# Reading an antibody interface with a bacterial DUF1874 protein

The target is a bacterial DUF1874 domain-containing protein, possibly just one domain of it, and the binder is an antibody Fv. All structures here are computed, and each reported change in binding reflects how a structure prediction rates the interface, with nothing measured.

Target sequence: MQPISTTPASLPIGIFNGTVVTTDGLYRVQQISVEAARALVSNQAITSAVGHQAAAHLISEILGVFVAENRIQFIQQPGQLAIAIKLNIRPPEGAVLSKEEMLSIGYTLRLIERLE

Starting design: VH: EVQLQESGAELMKPGASVKISCKATGYNILVLYMEWIKQRPGHSLEWIGEIFPDSGEAYYNEKVKGKVTFTADASSNTAYMQLSSLTSEDSAVYYCARTLASDTYWGQGTTLTVSS VL: DIELTQSPATLSVTPGDSVSLSCRASQSVEKMFHWYQQKSHESPRLLIKYISKSASGIPSRFSGSGSGTDFTLSINSVETEDFGVYFCQQSYFNTGTFGGGTKLDIK

Residues are numbered sequentially along each chain, without a standard antibody numbering scheme.

In the starting design, the heavy chain covers a target helix and the neighbouring loop and strands. Heavy-chain Leu30 and Val31 rest on the helix at Ala36, with Val31 also reaching Leu40. Heavy-chain Phe52 lies against the target's Gln30 and Ile32, while Asp54 of the same loop hydrogen bonds to the target's Ser33. Heavy-chain Tyr33 and Glu50 share the target's Arg28, one leaning on it and the other forming a salt bridge, and heavy-chain Arg98 pairs with the target's Glu113.

The light chain holds a smaller patch. Its Met32 and Tyr50 meet the target's Leu26, and its Tyr50 and Lys53 flank the target's last residue, Glu116, with the lysine forming a salt bridge.

## Round 1

Heavy-chain Thr104Val is predicted to be neutral. This CDR-H3 position has no steady contact with the target as either residue, so trading a hydroxyl for a methyl changes little directly. The pose shifts, adding hydrogen bonds from heavy-chain Tyr33 and Ser102 to the target's Arg28 and Glu113, respectively, but these bring no clear advantage. The starting design stays.

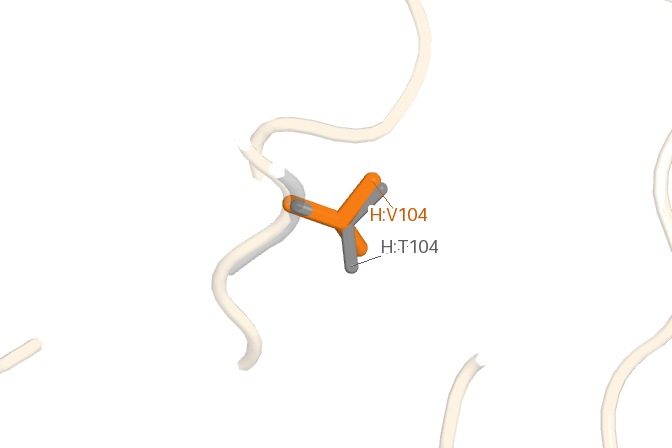
Heavy-chain Thr104Val, with no target residue near enough to draw; close-ups show the old side chain in gray, the new one in orange and target residues in blue. These views use one predicted model apiece and draw its polar contacts as dashes; a bond that most other predictions lack is treated as absent in the text.

## Round 2

With heavy-chain Asp54His + light-chain Lys53Phe, the modelled interaction gets much weaker. The variant cannot be placed reliably, so only the old contacts can guide us. Asp54, in CDR-H2, hydrogen bonds to both the backbone and side chain of the target's Ser33, and Lys53, in CDR-L2, pairs with the target's Glu116. Histidine probably cannot reproduce the carboxylate's geometry, and phenylalanine has no charge to offer. Either could explain the loss, and neither is kept.

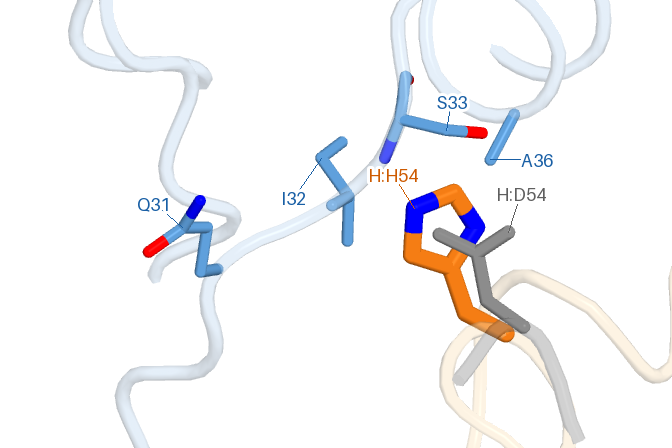
Heavy-chain Asp54His laid onto the earlier pose, near the target's Ile32, Ser33 and Ala36.

## Round 3

Heavy-chain Phe52Glu + heavy-chain Arg98Asp + light-chain Tyr50Glu is predicted to be strongly deleterious, and again the model settles on no dependable pose. In the starting arrangement, these acids would replace a ring against the target's Ile32, the positive partner of its Glu113, and a ring beside its Leu26 and Glu116. Lost nonpolar contact and repulsion between acids are plausible causes, though their shares cannot be separated. All three are dropped.

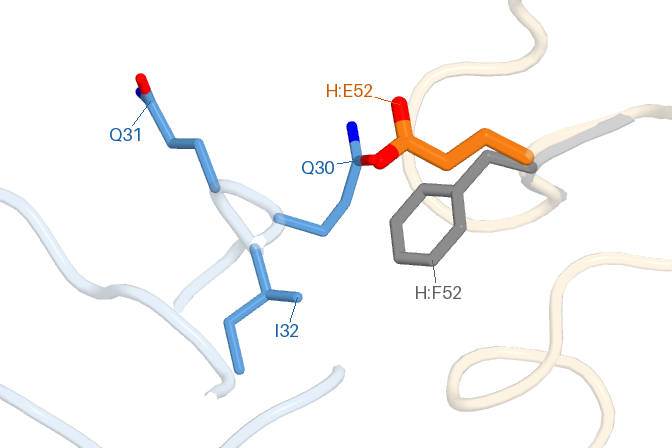
Heavy-chain Phe52Glu laid onto the earlier pose, beside the target's Gln30, Gln31 and Ile32.

## Round 4

Heavy-chain Leu30Tyr + heavy-chain Phe52His ranks about level with the starting design. Tyr30 keeps the leucine's contact with the target's Ala36. The smaller, more polar His52 only grazes the target's Gln30 and no longer covers Ile32, and the shifted pose brings heavy-chain Arg98 near the target's similarly charged Arg28. The contacts look poorer, so they do not fully explain the tie. The starting design remains in place.

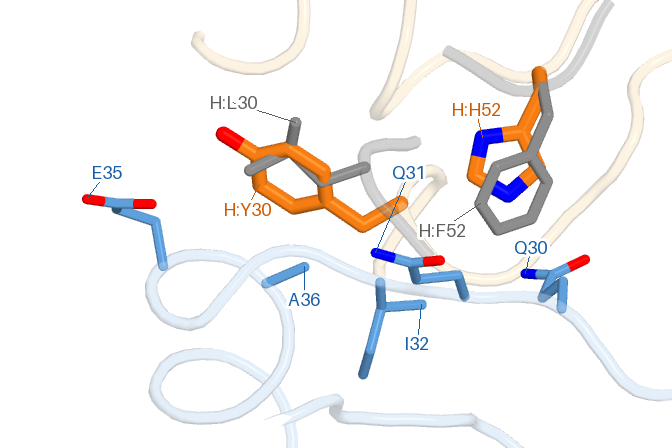
Heavy-chain Leu30Tyr + Phe52His, with the target's Gln30, Ile32, Glu35 and Ala36.

## Round 5

Heavy-chain Val31Pro is expected to give a much stronger binder. In CDR-H1, proline touches the same target residues as valine, Ala36 and Leu40, but its surroundings change as the pose shifts. Heavy-chain Asn28 reaches the target's Ala39, heavy-chain Tyr33 hydrogen bonds to the target's Gln30, and the backbone of heavy-chain Ala101 bonds to the target's Glu113. Heavy-chain Arg98 loses its salt bridge, and light-chain Tyr50 leaves the target's Leu26.

Proline restricts the backbone while still presenting a nonpolar surface, so it may hold the loop in a shape that suits the helix. This becomes the best design so far.

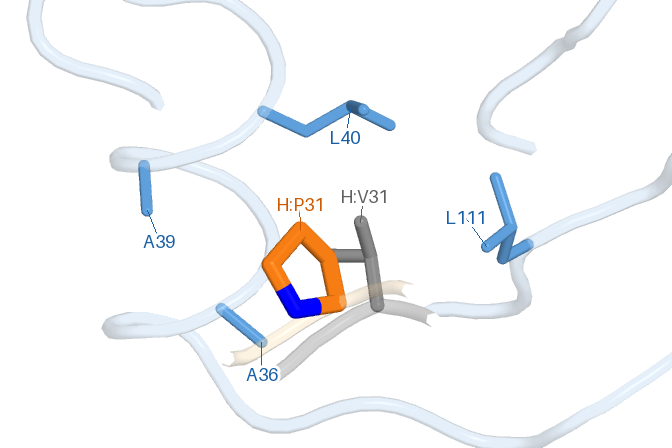
Heavy-chain Val31Pro among the target's Ala36, Ala39, Leu40 and Leu111.

## Round 6

Heavy-chain Leu100Arg + light-chain Lys53Arg ranks lower than the Pro31 design. Arg53 preserves the salt bridge to the target's Glu116. In CDR-H3, however, a leucine that only brushes the target's Glu113 becomes an arginine close to the target's Arg28, where the charges may repel.

As the pose moves, heavy-chain Ala101 loses its hold on the target's Glu113 and Leu115, and light-chain Lys31 leaves Glu116. Heavy-chain Arg98 and Ser102 pick up bonds to Glu113, apparently without making up the difference. The pair is not carried forward.

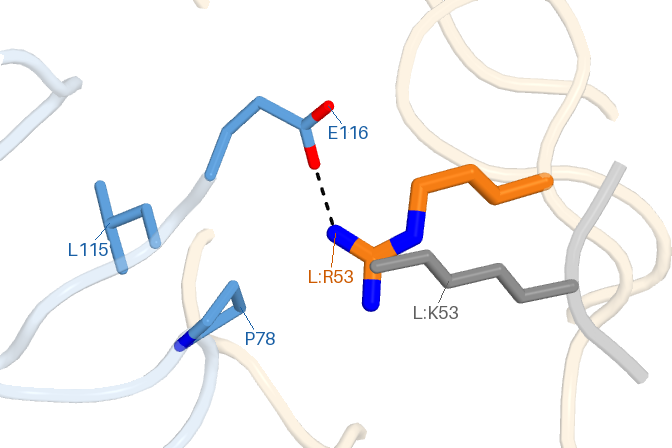
Light-chain Lys53Arg beside the target's Pro78, Leu115 and Glu116.

## Round 7

The combination heavy-chain Leu100Arg + light-chain Lys53Arg + light-chain Phe93Ser is predicted to be deleterious relative to the Pro31 design. Position 93, in CDR-L3, makes no lasting target contact before or after. The other changes repeat those of round 6, including heavy-chain Arg100 approaching the target's Arg28. The serine seems to make little difference, and the best design so far is unchanged.

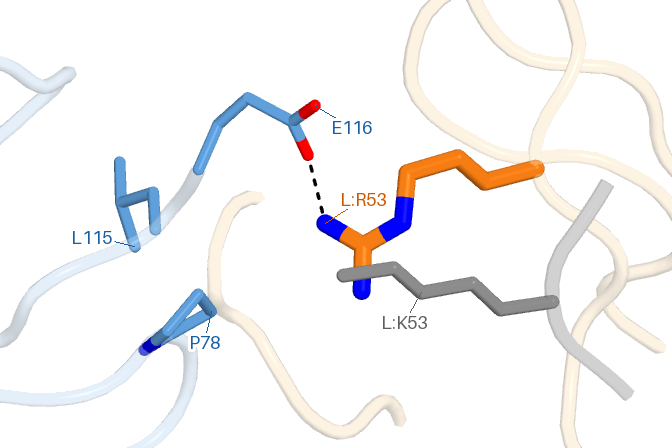
Light-chain Lys53Arg in this variant, with the target's Pro78, Leu115 and Glu116.

## Round 8

For heavy-chain Tyr33Ile + heavy-chain Ser102Tyr + light-chain Ser56Asn, the modelled interaction gets weaker. Ile33 still lies against the target's Arg28 but cannot make the tyrosine's hydrogen bond to Gln30. Tyr102 turns a faint contact with the target's Gly79 into fuller contact with Pro78 and Gly79, and the previously unengaged position 56 reaches the target's Thr7. Light-chain Lys31 also gains a salt bridge to the target's Glu116.

Added contacts evidently do not guarantee a better fit. The lost tyrosine or the shifted pose may outweigh them, and the mutations are set aside.

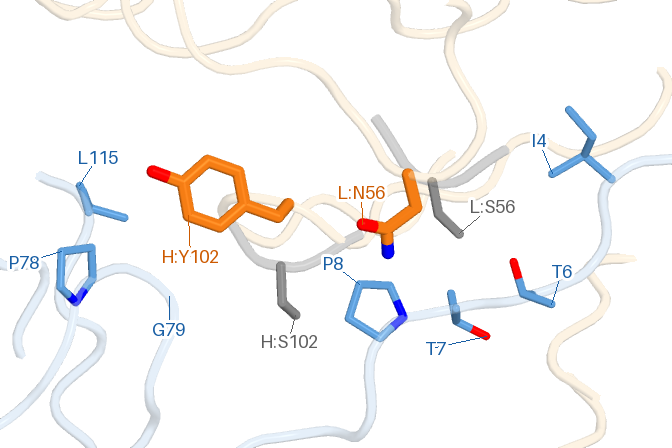
Heavy-chain Ser102Tyr + light-chain Ser56Asn, near the target's Thr7, Pro8, Pro78 and Gly79.

## Round 9

Heavy-chain Ser55Ile + light-chain Tyr50Phe ranks far lower, with no trustworthy pose to inspect. Beforehand, Ser55 skims the target's Gln30 and Tyr50 rests on its Leu115 and Glu116. Isoleucine adds bulk next to heavy-chain Asp54, while phenylalanine removes only a hydroxyl, one with no evident hydrogen bond to the target. The old contacts do not account for so large a drop, and neither mutation is retained.

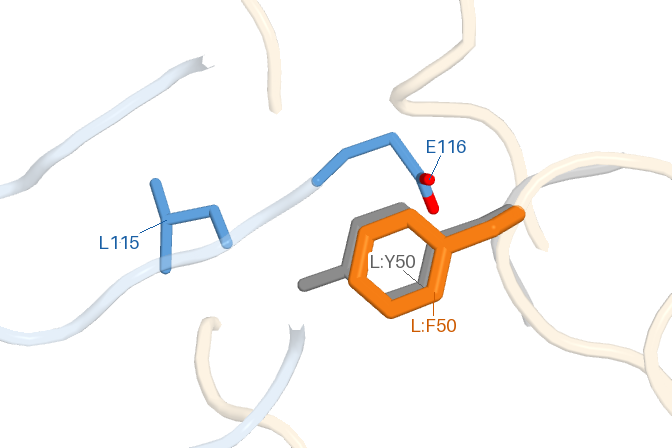
Light-chain Tyr50Phe laid onto the earlier pose, beside the target's Leu115 and Glu116.

## Round 10

Heavy-chain Thr99Asn + heavy-chain Ser102Gly + light-chain Lys53Arg is predicted to be beneficial. Arg53 keeps the salt bridge to the target's Glu116, lies against that residue and Pro78, and hydrogen bonds to the backbone of Leu115. Arginine's broad guanidinium group can serve several partners at once. Asn99 and Gly102 make only glancing contacts, with the target's Glu113 and Leu115, respectively.

In the new pose, heavy-chain Leu100 settles on the target's Leu81, heavy-chain Ala101 trades the target's Leu115 for Gly79, and light-chain Lys31 pairs with Glu116. Arg53 makes only the salt bridge in rounds 6 and 7, so its richer contacts may depend on the altered CDR-H3. All three mutations enter the best design so far.

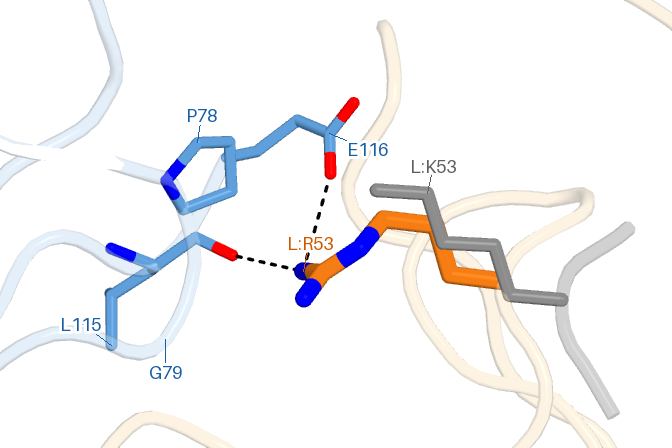
Light-chain Lys53Arg with the target's Pro78, Gly79, Leu115 and Glu116.

## Round 11

Light-chain Arg53Asp is expected to make a weaker binder. The pose shifts, and the short aspartate has just a marginal contact with the target's Glu116, losing the salt bridge, the backbone bond to Leu115 and the contact with Pro78. This single change suggests that a long, positive side chain suits the target's acidic end. Arg53 stays.

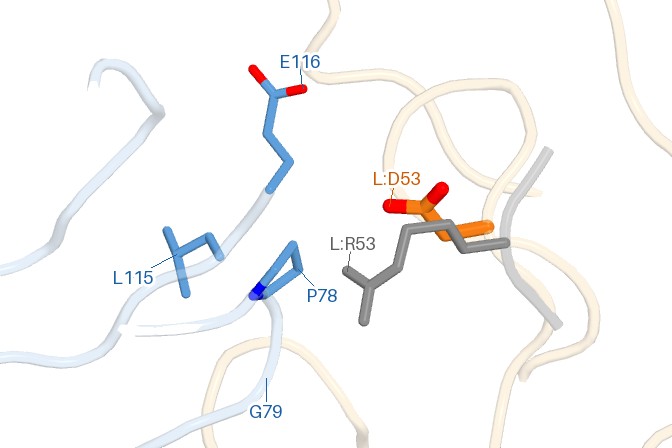
Light-chain Arg53Asp near the target's Pro78, Leu115 and Glu116.

## Round 12

The reversion heavy-chain Pro31Val ranks lower than the round 10 design. Valine again touches the target's Ala36 and Leu40, and the only contact lost is a distant one, between light-chain Arg53 and the target's Pro78. Proline is now favored in two backgrounds with the same local partners, which supports an effect on loop shape without proving it. Pro31 is kept.

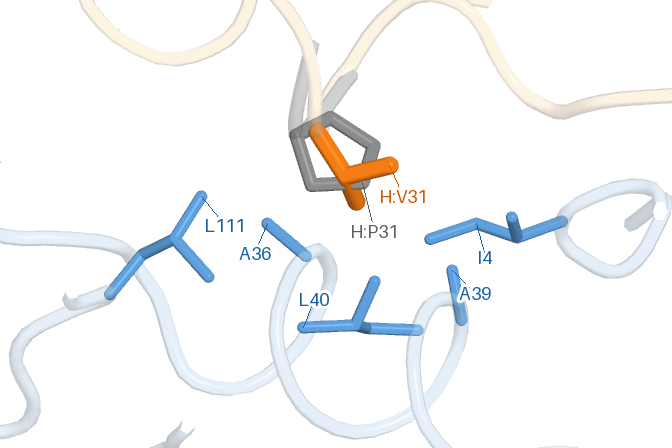
Heavy-chain Pro31Val with the target's Ala36, Ala39, Leu40 and Leu111.

## Round 13

Heavy-chain Leu100His makes the modelled interaction much weaker. Leucine rests on the target's Leu81, whereas histidine, in a shifted pose, lies against the target's Glu113 and hydrogen bonds to it. That bond appears to be a poor exchange for nonpolar contact, perhaps because polar groups must shed water to pair up. The mutation is discarded.

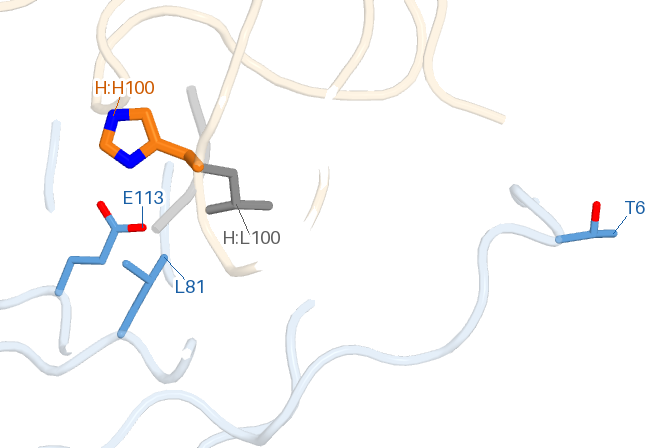
Heavy-chain Leu100His near the target's Thr6, Leu81 and Glu113.

## Round 14

Heavy-chain Leu100Arg + light-chain Met32Arg ranks higher than the round 10 design. Both arginines keep their predecessors' partners: Arg100 lies on the target's Leu81, and Arg32, in CDR-L1, on its Leu26. Arginine's long hydrocarbon stem can provide nonpolar contact while its charged tip stays solvated.

Unlike in rounds 6 and 7, Arg100 shows no close approach to the target's Arg28, so its fit probably depends on the surrounding loop. The contacts do not reveal the source of the gain or which mutation supplies it. Both join the best design so far.

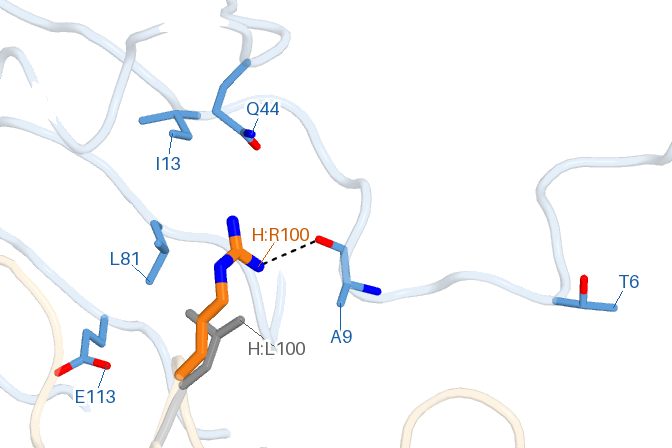
Heavy-chain Leu100Arg with the target's Ile13, Gln44, Leu81 and Glu113.

## Round 15

Heavy-chain Leu32Val + heavy-chain Tyr33Ala is predicted to be deleterious. Shortening these CDR-H1 side chains removes a slight contact with the target's Leu81 and leaves its Arg28 almost uncovered by position 33. The backbone of heavy-chain Asn99 gains a hydrogen bond to Arg28, but light-chain Arg53 slips off the target's Pro78. As in round 8, the loss of Tyr33 is a plausible cause, though it is not tested alone. The round 14 design stands.

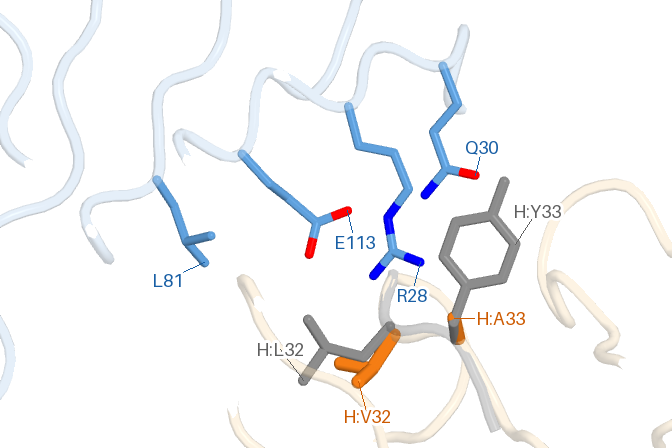
Heavy-chain Leu32Val + Tyr33Ala, with the target's Arg28, Gln30, Leu81 and Glu113.

## Round 16

Heavy-chain Asp54Arg + heavy-chain Glu57Thr + light-chain Arg53Trp is expected to be a far weaker binder, and its placement is too uncertain to read. Glu57 has no steady target contact to lose. Asp54, however, accepts hydrogen bonds at the target's Ser33, a role arginine is poorly suited to, and tryptophan cannot replace the salt bridge from Arg53 to the target's Glu116. As in round 2, disturbing both polar anchors probably explains the drop. None of the three is kept.

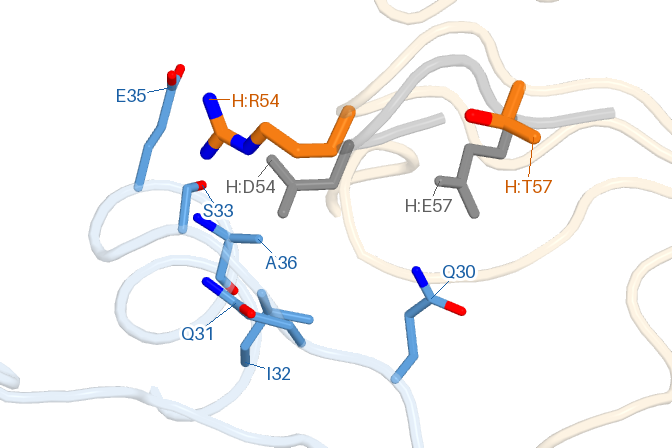
Heavy-chain Asp54Arg + Glu57Thr laid onto the earlier pose, near the target's Gln30, Ile32, Ser33 and Ala36.

## Round 17

With heavy-chain Ala101Val, the design ranks lower. Alanine fits against the target's Gly79 while its backbone hydrogen bonds to Glu113, and valine does neither, suggesting too little room for a branched side chain. In the shifted pose, heavy-chain Arg100 takes up both partners. Meanwhile, heavy-chain Asn99 loses its bond to the target's Arg28, light-chain Tyr50 leaves Leu26, and light-chain Arg53 loses its salt bridge to Glu116. Ala101 remains.

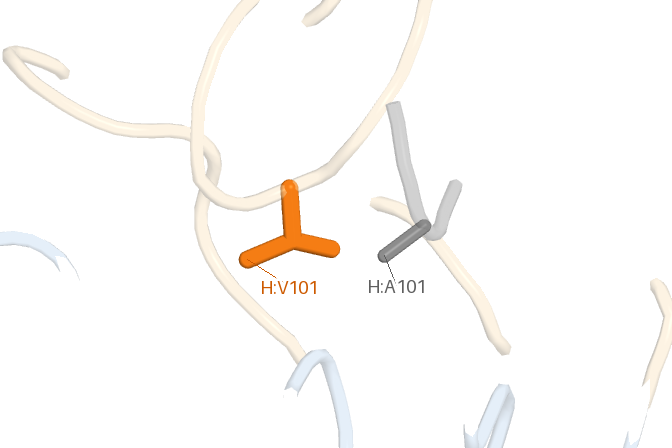
Heavy-chain Ala101Val, with the old binder laid onto the new pose and no target residue near enough to draw.

## The final design

The best design overall comes from round 14. It carries heavy-chain Val31Pro + Thr99Asn + Leu100Arg + Ser102Gly and light-chain Met32Arg + Lys53Arg. Its interface is modelled with confidence, and it is expected to be a much stronger binder than the starting design.

Final sequence: VH: EVQLQESGAELMKPGASVKISCKATGYNILPLYMEWIKQRPGHSLEWIGEIFPDSGEAYYNEKVKGKVTFTADASSNTAYMQLSSLTSEDSAVYYCARNRAGDTYWGQGTTLTVSS VL: DIELTQSPATLSVTPGDSVSLSCRASQSVEKRFHWYQQKSHESPRLLIKYISRSASGIPSRFSGSGSGTDFTLSINSVETEDFGVYFCQQSYFNTGTFGGGTKLDIK

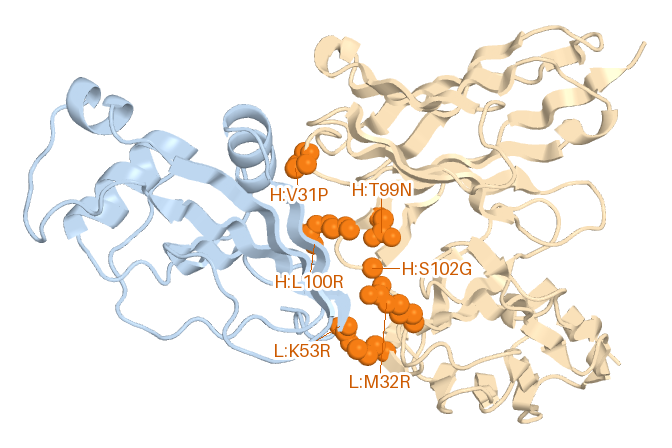
The whole final complex, with the target in pale blue, the binder in pale orange and the side chains that differ from the start as orange spheres.

## What this target wants from a binder

The predictions favor a compact, rigid, nonpolar residue against the target's Ala36 and Leu40, with proline preferred to valine at heavy-chain 31. At the other end of the site, they favor a long, positive side chain at light-chain 53 to meet the target's Glu116 and the Leu115 backbone. In between, heavy-chain 100 does best when it lies on the target's Leu81, as leucine or a suitably placed arginine, and heavy-chain 101 does best kept small beside Gly79. Single mutations support all four positions.

The evidence is less direct for the rest of the interface. The favored designs keep heavy-chain Asp54 as a hydrogen-bond acceptor at the target's Ser33, and surround the target's Arg28 with heavy-chain Tyr33, Glu50 and Asn99. They also keep rings at heavy-chain 52 and light-chain 50, and a long side chain at light-chain 32 against the target's Leu26.

The predictions disfavor acids facing the target's Glu116, a positive charge crowding its Arg28, histidine at heavy-chain 100 and branching at heavy-chain 101. They give little reward for a new hydrogen bond or salt bridge that comes at the expense of a snug existing contact.